Designing a minibinder against a pullulanase

A tryptophan on a surface loop, the first of an adjacent pair, marks this site on a pullulanase from Lacimicrobium. The sequence shown may be just one domain of the enzyme, and the binder is a helical protein of 66 residues. All structures and outcomes here are computed predictions, not laboratory measurements.

Target: MKNLFRKTSQLLLLLSVAACSSLPQVITPVSPPDELYLRGVFNWWEAEESFRLYKLSDRLYTAETELIADGQPYDFRIADADWSKGANCGYQDKEADEVIRLNRSVNADCSSINNNFKFTPRETGIYQFFIDFNDVQSPTVKIRRKK

Starting binder: MTAYEKLEKAKNELLEAPREFDREMKKLMEKHPDKLEELKEIADETHPVMRRILYAMEDAMEVLAA

In silico complex, binder last:
């Protein structure tokens, strides 16, 4: 019988590490997330490589997609493949930020759920989406028509 | 299950069909670049219809949750 493997010492060590866990303080990211996708009704909420945002400048990321103007909104988020906290971005304030108008920035919250953005294109075409982490704790989102 | 929960389950299961449709259309467009415009037209006709269905389910769920 070999219960000798110092299970008690290992257990105490694990408990002390667990006691250092800080709860539930918002983990504020110090840098932008490395992996972000456009995820929305336009691609059925998938994390697809062709919808991955790419870096335009230091804290500015972008991707583009065609949207079809049929009078219905597109619900979407900017998120990683796992919907990770800190990398799962929707609107910050429902009244101010949920409905995006072309060429107008809105504030994002990357640590909440049930806060999808909505955008209704007026013309069918290619739209460019931006997320700007100039303030990593309060990023902004904007949509432009690329034509 | 409540009506809300049944609609939510059906909506989540529905998403698999347009995802697979898009993957197959992408393969067809790569295989047949000479038919790209025709294939894209079919995809563009399908997407608004599937989006309307999805949102109709969500609208019904919102009414049930009120």
């Amino acid at each position: 019988m070999k219960n000798l493997f110092r299970k008690t010492s290992q257990l105490l060590l694990l408990l002390s590490v667990a006691a250092c866990s800080s709860l539930p303080q918002v983990i504020t990211p110090v840098s932008p997330p490395d992996e972000l996708y456009l995820r929305g009704v336009f691609n059925w909420w998938e994390a697809e490589e062709s919808f991955r945002l790419y870096k335009l400048s230091d804290r500015l990321y972008t991707a583009e997609t065609e949207l079809i103007a049929d009078g219905q909104p597109y619900d979407f988020r900017i998120a990683d493949a796992d919907w990770s906290k800190g990398a799962n971005c929707g609107y910050q304030d429902k009244e101010a930020d949920e409905v995006i108008r072309l060429n107008r920035s809105v504030n994002a919250d990357c640590s909440s759920i049930n806060n999808n953005f909505k955008f209704t294109p007026r013309e069918t075409g290619i739209y460019q989406f931006f997320i700007d982490f100039n303030d990593v704790q309060s990023p902004t989102v904007k949509i432009r028509r690329k034509k | 299950m409540t009506a809300y929960e049944k609609l939510e389950k059906a909506k989540n299961e529905l998403l698999e069909a347009p995802r697979e449709f898009d993957r197959e259309m992408k393969k067809l467009m790569e295989k047949h670049p000479d038919k790209l415009e025709e294939l894209k037209e079919i995809a563009d006709e399908t997407h608004p219809v599937m989006r309307r269905i999805l949102y109709a389910m969500e609208d019904a769920m919102e009414v049930l949750a009120a």

The binder's first helix faces the target loop carrying Trp44, Trp45 and Glu46. Its second helix passes target Trp44 and Val41 and runs along the stretch from Glu66 to Asp75. Every substitution is made in the binder, and each variant is built on and compared with the current lead, initially the starting design.

1. Q: What do P48N and L54K, both in the second helix, do together? A: They are predicted to weaken binding greatly. In the lead, binder Pro48 rests on target Ile68 and Asp70, and binder Leu54 on target Val41. The variant cannot be placed reliably, so its contacts are unknown. Polar side chains may suit these partly nonpolar surfaces poorly, but either substitution could be responsible.

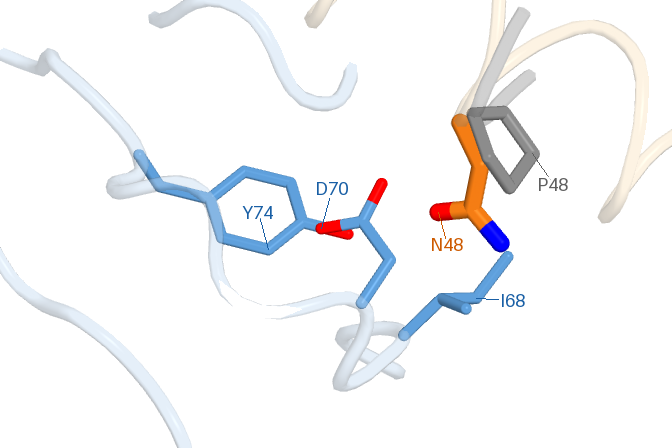
P48N overlaid on the lead's pose near target Ile68, Asp70 and Tyr74, with the old side chain gray, the new one orange and target residues blue. Here and below, any dashes link polar atoms that lie close in one sampled model; the text counts only contacts that most of the models share.

2. Q: How does a variant with D44N and R52N fare? A: It comes out behind in the prediction. Binder Asn44 keeps the aspartate's contact with target Ile68 and removes a negative charge near target Glu66, but binder Asn52 only grazes target Gln72, where the longer arginine packed. Binder Arg51 gains contact with target Trp44, while binder Lys40 loses its salt bridge to Glu66 and binder Leu54 leaves Val41. The losses seem to outweigh any relief of repulsion.

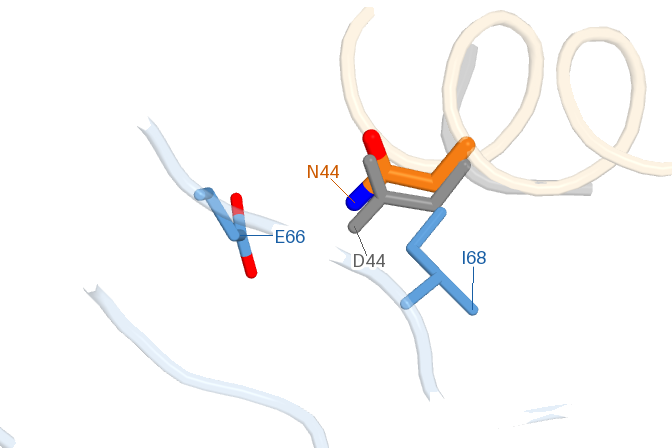
D44N beside target Glu66 and Ile68.

3. Q: What if D44N is paired with L15Q? A: The result is a much poorer predicted binder, with no dependable model of the complex. Leu15, in the binder's first helix, lies against target Trp44 and Trp45. Glutamine puts a polar amide by those rings, a plausible cost, although this pair cannot separate it from the change at binder position 44.

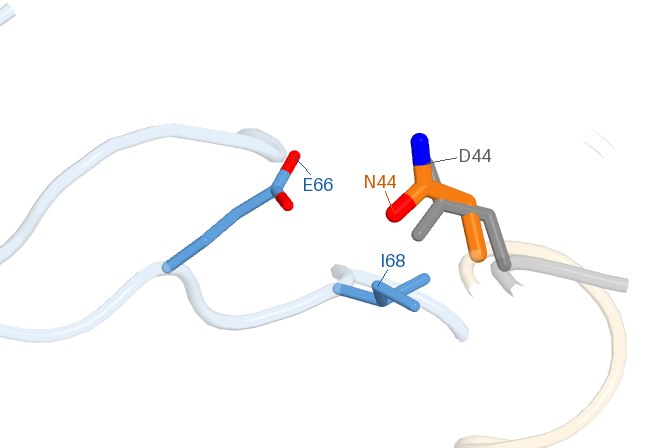
D44N superimposed on the lead's pose, with target Glu66 and Ile68.

4. Q: What follows from R23N with R52Q? A: The pair is predicted to be strongly deleterious, and its position on the target is uncertain. Binder Arg23 forms a salt bridge with target Glu46, and binder Arg52 leans on target Gln72. Both replacements are shorter and neutral, so the loss of reach and of positive charge near an acidic surface may both matter.

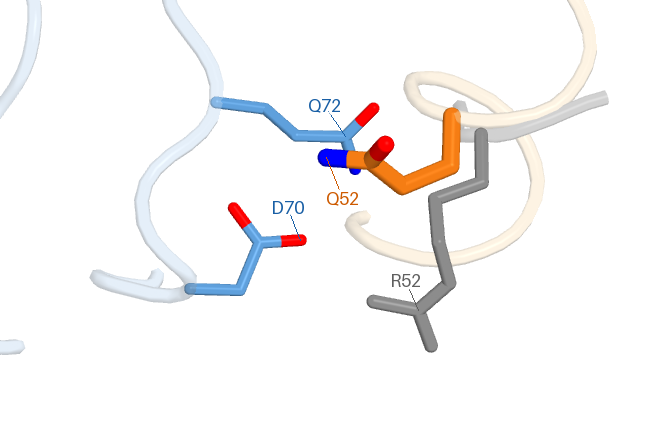
R52Q placed on the lead's pose near target Asp70 and Gln72.

5. Q: What is the effect of P18V alone? A: It is predicted to weaken binding sharply. Binder Pro18, in the first helix, sits against target Trp44, and with valine no trustworthy arrangement emerges. Valine is nonpolar too, so shape is the likelier cause: its branch close to the backbone may crowd the indole ring.

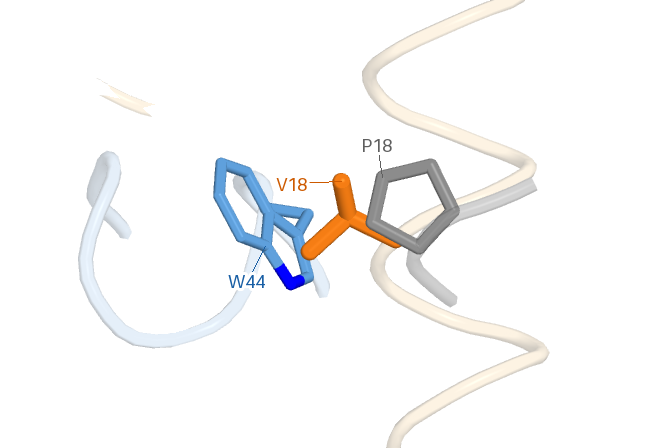
P18V overlaid on the lead's pose beside target Trp44.

6. Q: How does L15Q do by itself? A: It comes out far behind in the prediction, again without a reliable complex. This substitution is therefore enough to cause a drop like that of variant 3. The inference is that target Trp44 and Trp45 favor leucine's hydrocarbon surface over an amide that would rather be in water.

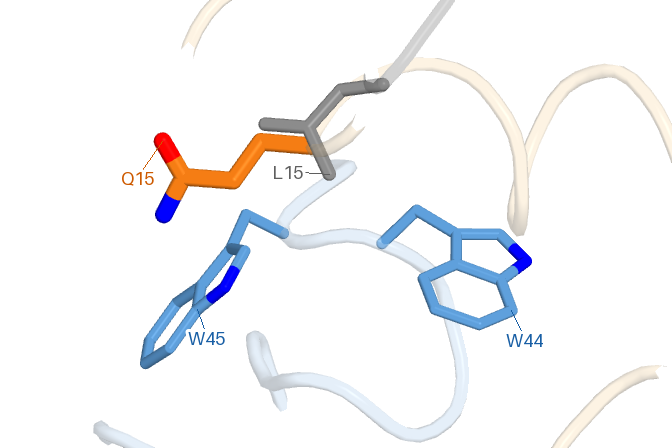
L15Q superimposed on the lead's pose, with target Trp44 and Trp45.

7. Q: What happens with R52L and Y55F? A: This variant is a far poorer predicted binder and has no well-defined placement. Binder Tyr55 packs against target Val41, Pro73 and Asp75 and hydrogen bonds to the backbone of Pro73 and Asp75. Phenylalanine keeps the ring but lacks the hydroxyl for such bonds. Leucine also replaces the binder's arginine beside target Gln72, so the hydroxyl's share of the loss is unknown.

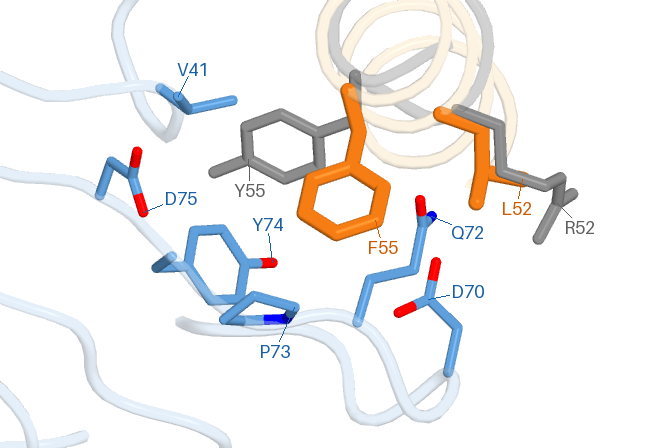
Y55F and R52L placed on the lead's pose near target Val41, Asp70, Gln72, Pro73, Tyr74 and Asp75.

8. Q: How does D22L, in the first helix, compare with the lead? A: It is predicted to be highly deleterious, leaving the binding geometry unresolved. Binder Asp22 hydrogen bonds to target Trp44, presumably accepting from the indole NH. Leucine's side chain cannot do this, which suggests that the tryptophan needs a polar partner as well as nonpolar neighbors.

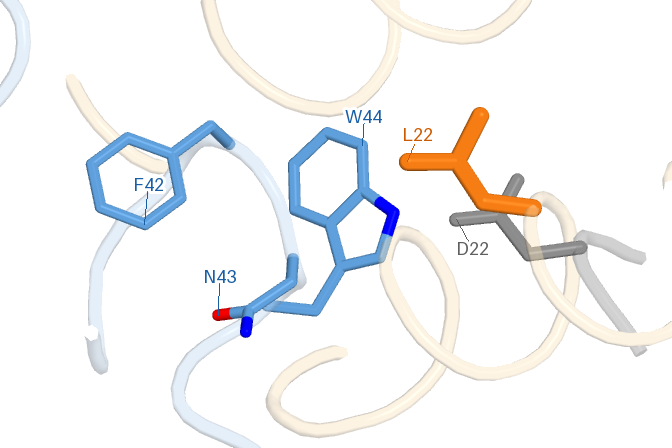
D22L overlaid on the lead's pose near target Phe42, Asn43 and Trp44.

9. Q: What about R52K with E58M? A: Together they are predicted to weaken binding. Lysine retains the charge of binder Arg52, next to target Gln72, but lacks its flat guanidinium group. Methionine removes the charge of binder Glu58, close to the similarly negative target Asp75. That might seem helpful, but the modelled complex is too uncertain to explain the result.

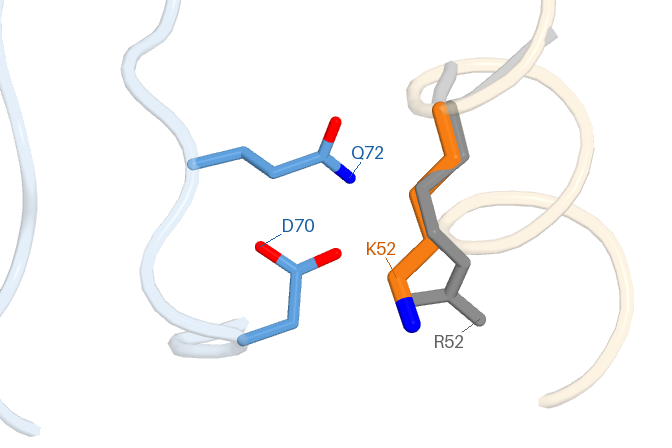
R52K superimposed on the lead's pose, with target Asp70 and Gln72.

10. Q: What do H32Y and A43S do? A: They are predicted to be beneficial, and the variant becomes the current lead. Binder position 32 lies in a loop and position 43 in the second helix, and neither touches the target consistently before or after. Contacts do not explain the gain; an effect on the binder's own fold is possible.

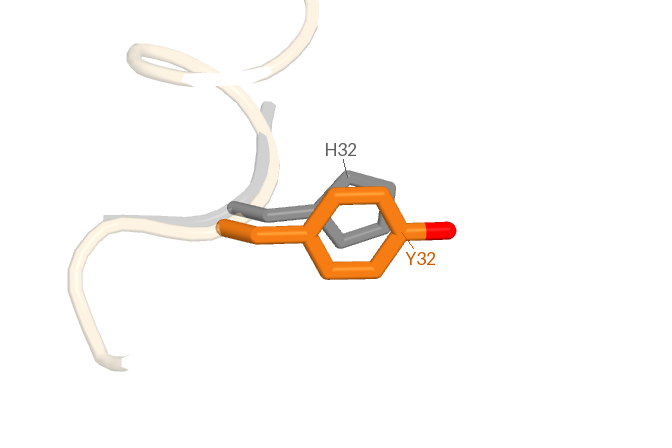
H32Y, with no target residue near enough to be drawn.

11. Q: How do L14F and P18A, both in the first helix, fare? A: They come out ahead in the prediction and are carried forward. Binder position 14 makes no lasting target contact with either side chain, while binder Ala18 packs on target Trp44 as proline did. Alanine favors helices and lacks the branch of the valine in variant 5, so it may fit the ring more comfortably. Phe14 could also contribute.

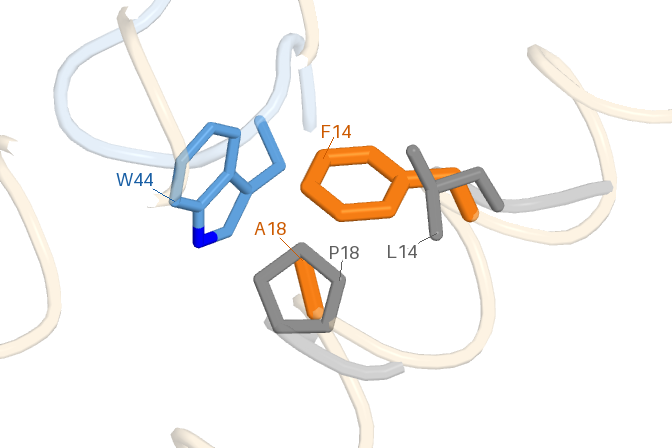
P18A and L14F, with target Trp44.

12. Q: What is the outcome of D44F with M50Y? A: The pair is predicted to weaken binding severely, and no credible complex is obtained. Binder Asp44 lies by target Glu66 and Ile68, and binder Met50 against target Trp44. Rigid aromatic rings may be too bulky here, particularly where flexible methionine can adapt to the indole, but neither substitution is tested alone.

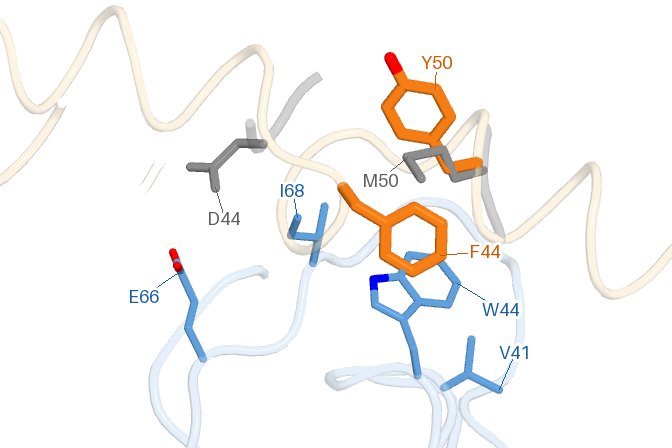
D44F and M50Y placed on the lead's pose near target Val41, Trp44, Glu66 and Ile68.

13. Q: How do R51Q and R52V compare with the current lead? A: They give a much poorer predicted binder whose placement is doubtful. Binder Arg51 packs on target Val41 and Tyr74, forms a salt bridge with Asp70, and hydrogen bonds to Tyr74 and the backbone of Gln72. Glutamine has neither its charge nor its reach, a likely cost. Binder Arg52, which now has a backbone hydrogen bond with target Gln72, is replaced too and may share the blame.

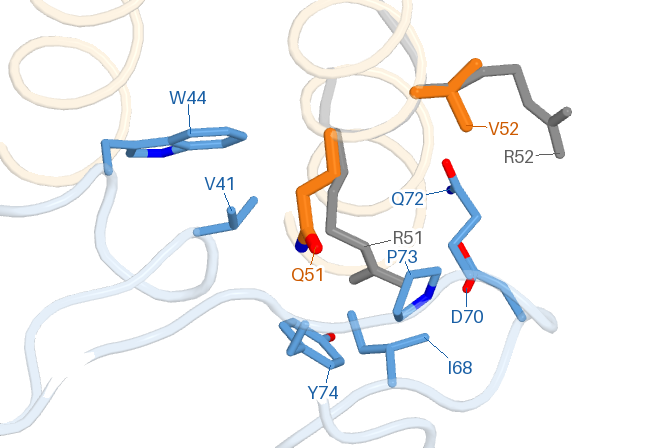
R51Q and R52V overlaid on the lead's pose among target Val41, Trp44, Ile68, Asp70, Gln72, Pro73 and Tyr74.

14. Q: What does H47Y, in the second helix, do? A: It is predicted to be deleterious. Binder His47 packs on target Trp44, whereas tyrosine hardly reaches it. Binder Asp22 loses its hydrogen bond to Trp44 and comes near the negative target Glu48, which gains a salt bridge with binder Lys26. The larger ring appears to disturb the fit around the tryptophan.

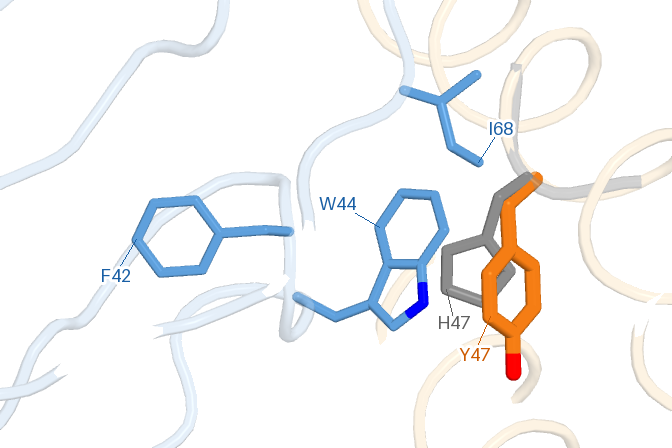
H47Y beside target Phe42, Trp44 and Ile68.

15. Q: What is the effect of P48I? A: It is predicted to strengthen binding, and the variant takes over as the current lead. Binder Ile48 keeps proline's packing on target Ile68 and Asp70 and its backbone hydrogen bond with Gln72. Nearby, binder Arg51 gains packing on target Trp44 and Gln72 and a hydrogen bond to the backbone of Pro73. Replacing a mid-helix proline with a larger nonpolar residue may seat the arginine better.

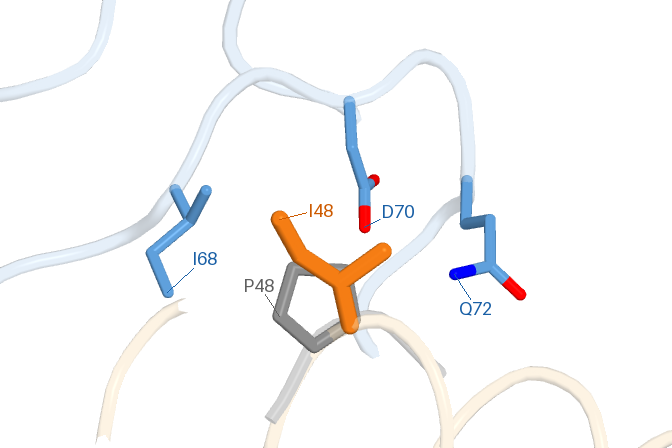
P48I beside target Ile68, Asp70 and Gln72.

16. Q: What happens when K40R accompanies H47E? A: The variant comes out behind in the prediction. Binder Arg40 preserves the salt bridge to target Glu66, but binder Glu47 only brushes target Phe42, Trp44 and Ile68. Binder Arg51 loses its hydrogen bonds to the backbone of target Gln72 and Pro73, while binder Lys26 pairs with target Glu48. As in variant 14, losing histidine's fit against Trp44 is the likelier cause.

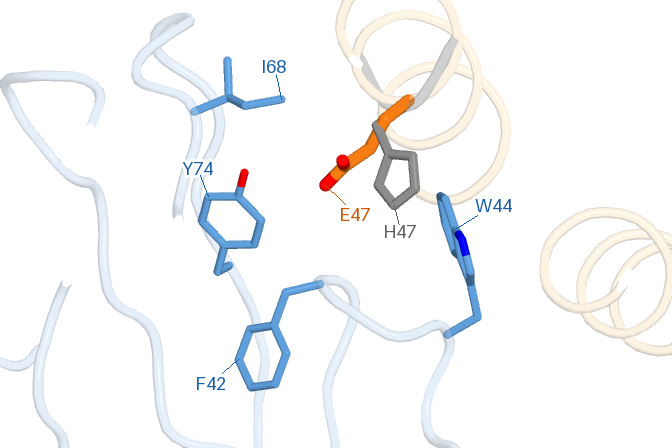
H47E near target Phe42, Trp44, Ile68 and Tyr74.

17. Q: How do R23V and D44E fare? A: They make a poorer predicted binder. Binder Val23 has no consistent target contact, so the salt bridge to target Glu46 is gone. Binder Glu44 still touches target Ile68 and still holds a negative charge near Glu66, whose salt bridge with binder Lys40 also disappears. The lost charge pairs plausibly explain the decline.

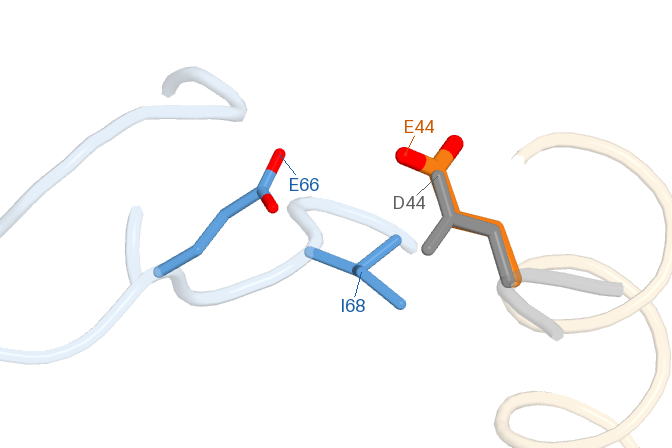
D44E beside target Glu66 and Ile68.

18. Q: What do A18S and R51A do together? A: They are predicted to be strongly deleterious, and the binder cannot be located on the target with any certainty. Serine adds a hydroxyl where binder Ala18 meets target Trp44. Alanine removes the side chain with which binder Arg51 links target Val41 and Trp44 to Asp70 and the Gln72 to Tyr74 segment. That is probably the greater loss, though the pair does not prove it.

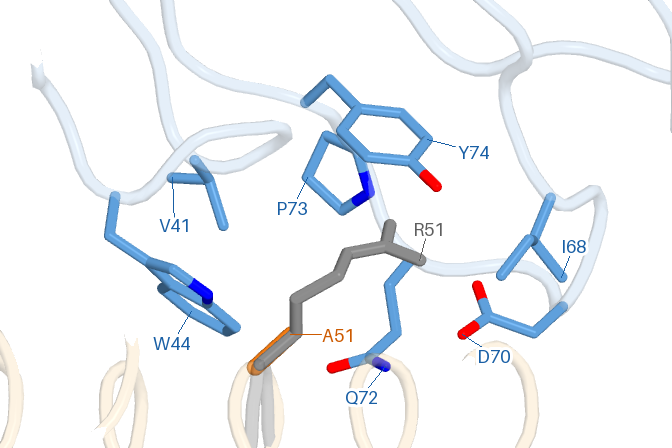
R51A superimposed on the lead's pose among target Val41, Trp44, Ile68, Asp70, Gln72, Pro73 and Tyr74.

19. Q: What is the effect of L36K? A: It is predicted to be neutral, and the current lead stays. Binder position 36, in the second helix, makes no persistent target contact as leucine or lysine, which fits its tolerance of a charge.

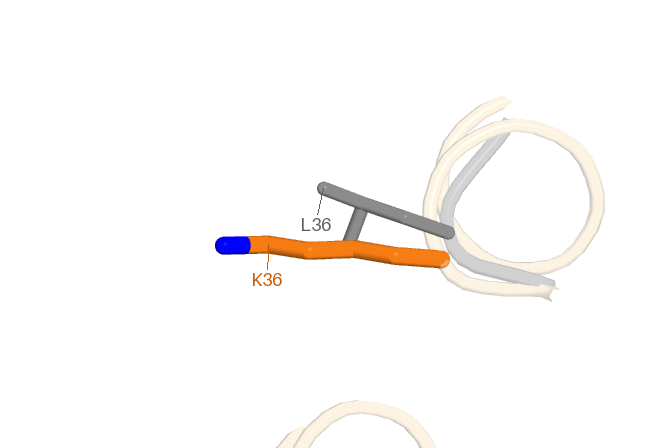
L36K, with no target residue close enough to be shown.

The best design overall is variant 15, which carries L14F, P18A, H32Y, A43S and P48I. It is a far better predicted binder than the starting design, and its interface is modelled with confidence.

Final binder: MTAYEKLEKAKNEFLEAAREFDREMKKLMEKYPDKLEELKEISDETHIVMRRILYAMEDAMEVLAA

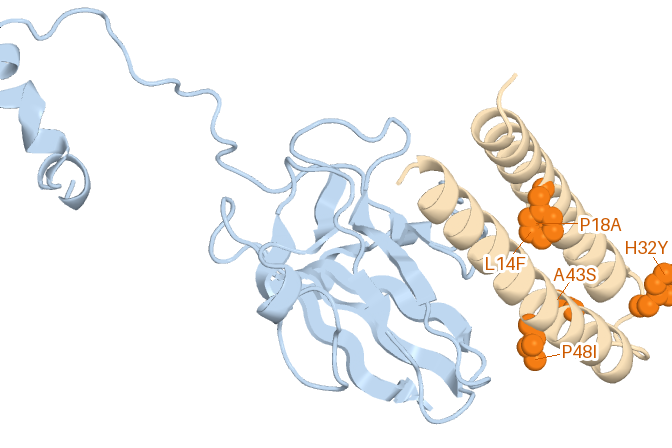
The whole final complex, with the target pale blue, the binder pale orange and the side chains that differ from the start as orange spheres.

What does this target want from a binder? The predictions favor a close fit around target Trp44: nonpolar leucine at binder position 15, small alanine at 18, a hydrogen-bonding aspartate at 22 and histidine at 47, supported by binder Arg19, Met50 and Leu54. Single substitutions argue against glutamine at 15, valine at 18, leucine at 22 and tyrosine at 47.

Along the second helix, they favor isoleucine over proline at binder position 48, against target Ile68. They also favor keeping binder Arg51 for target Asp70 and its neighbors, Arg52 beside target Gln72, and Tyr55 for the backbone of target Pro73 and Asp75, although the evidence for these comes only from paired substitutions.

At the acidic edges, the favored designs keep positive residues at binder positions 23 and 40, opposite target Glu46 and Glu66. Binder Asp44 and Glu58 remain near like charges, yet no variant that replaces either comes out ahead. Above all, the predictions favor avoiding changes that disrupt the fit around the tryptophan or remove the arginine at binder position 51.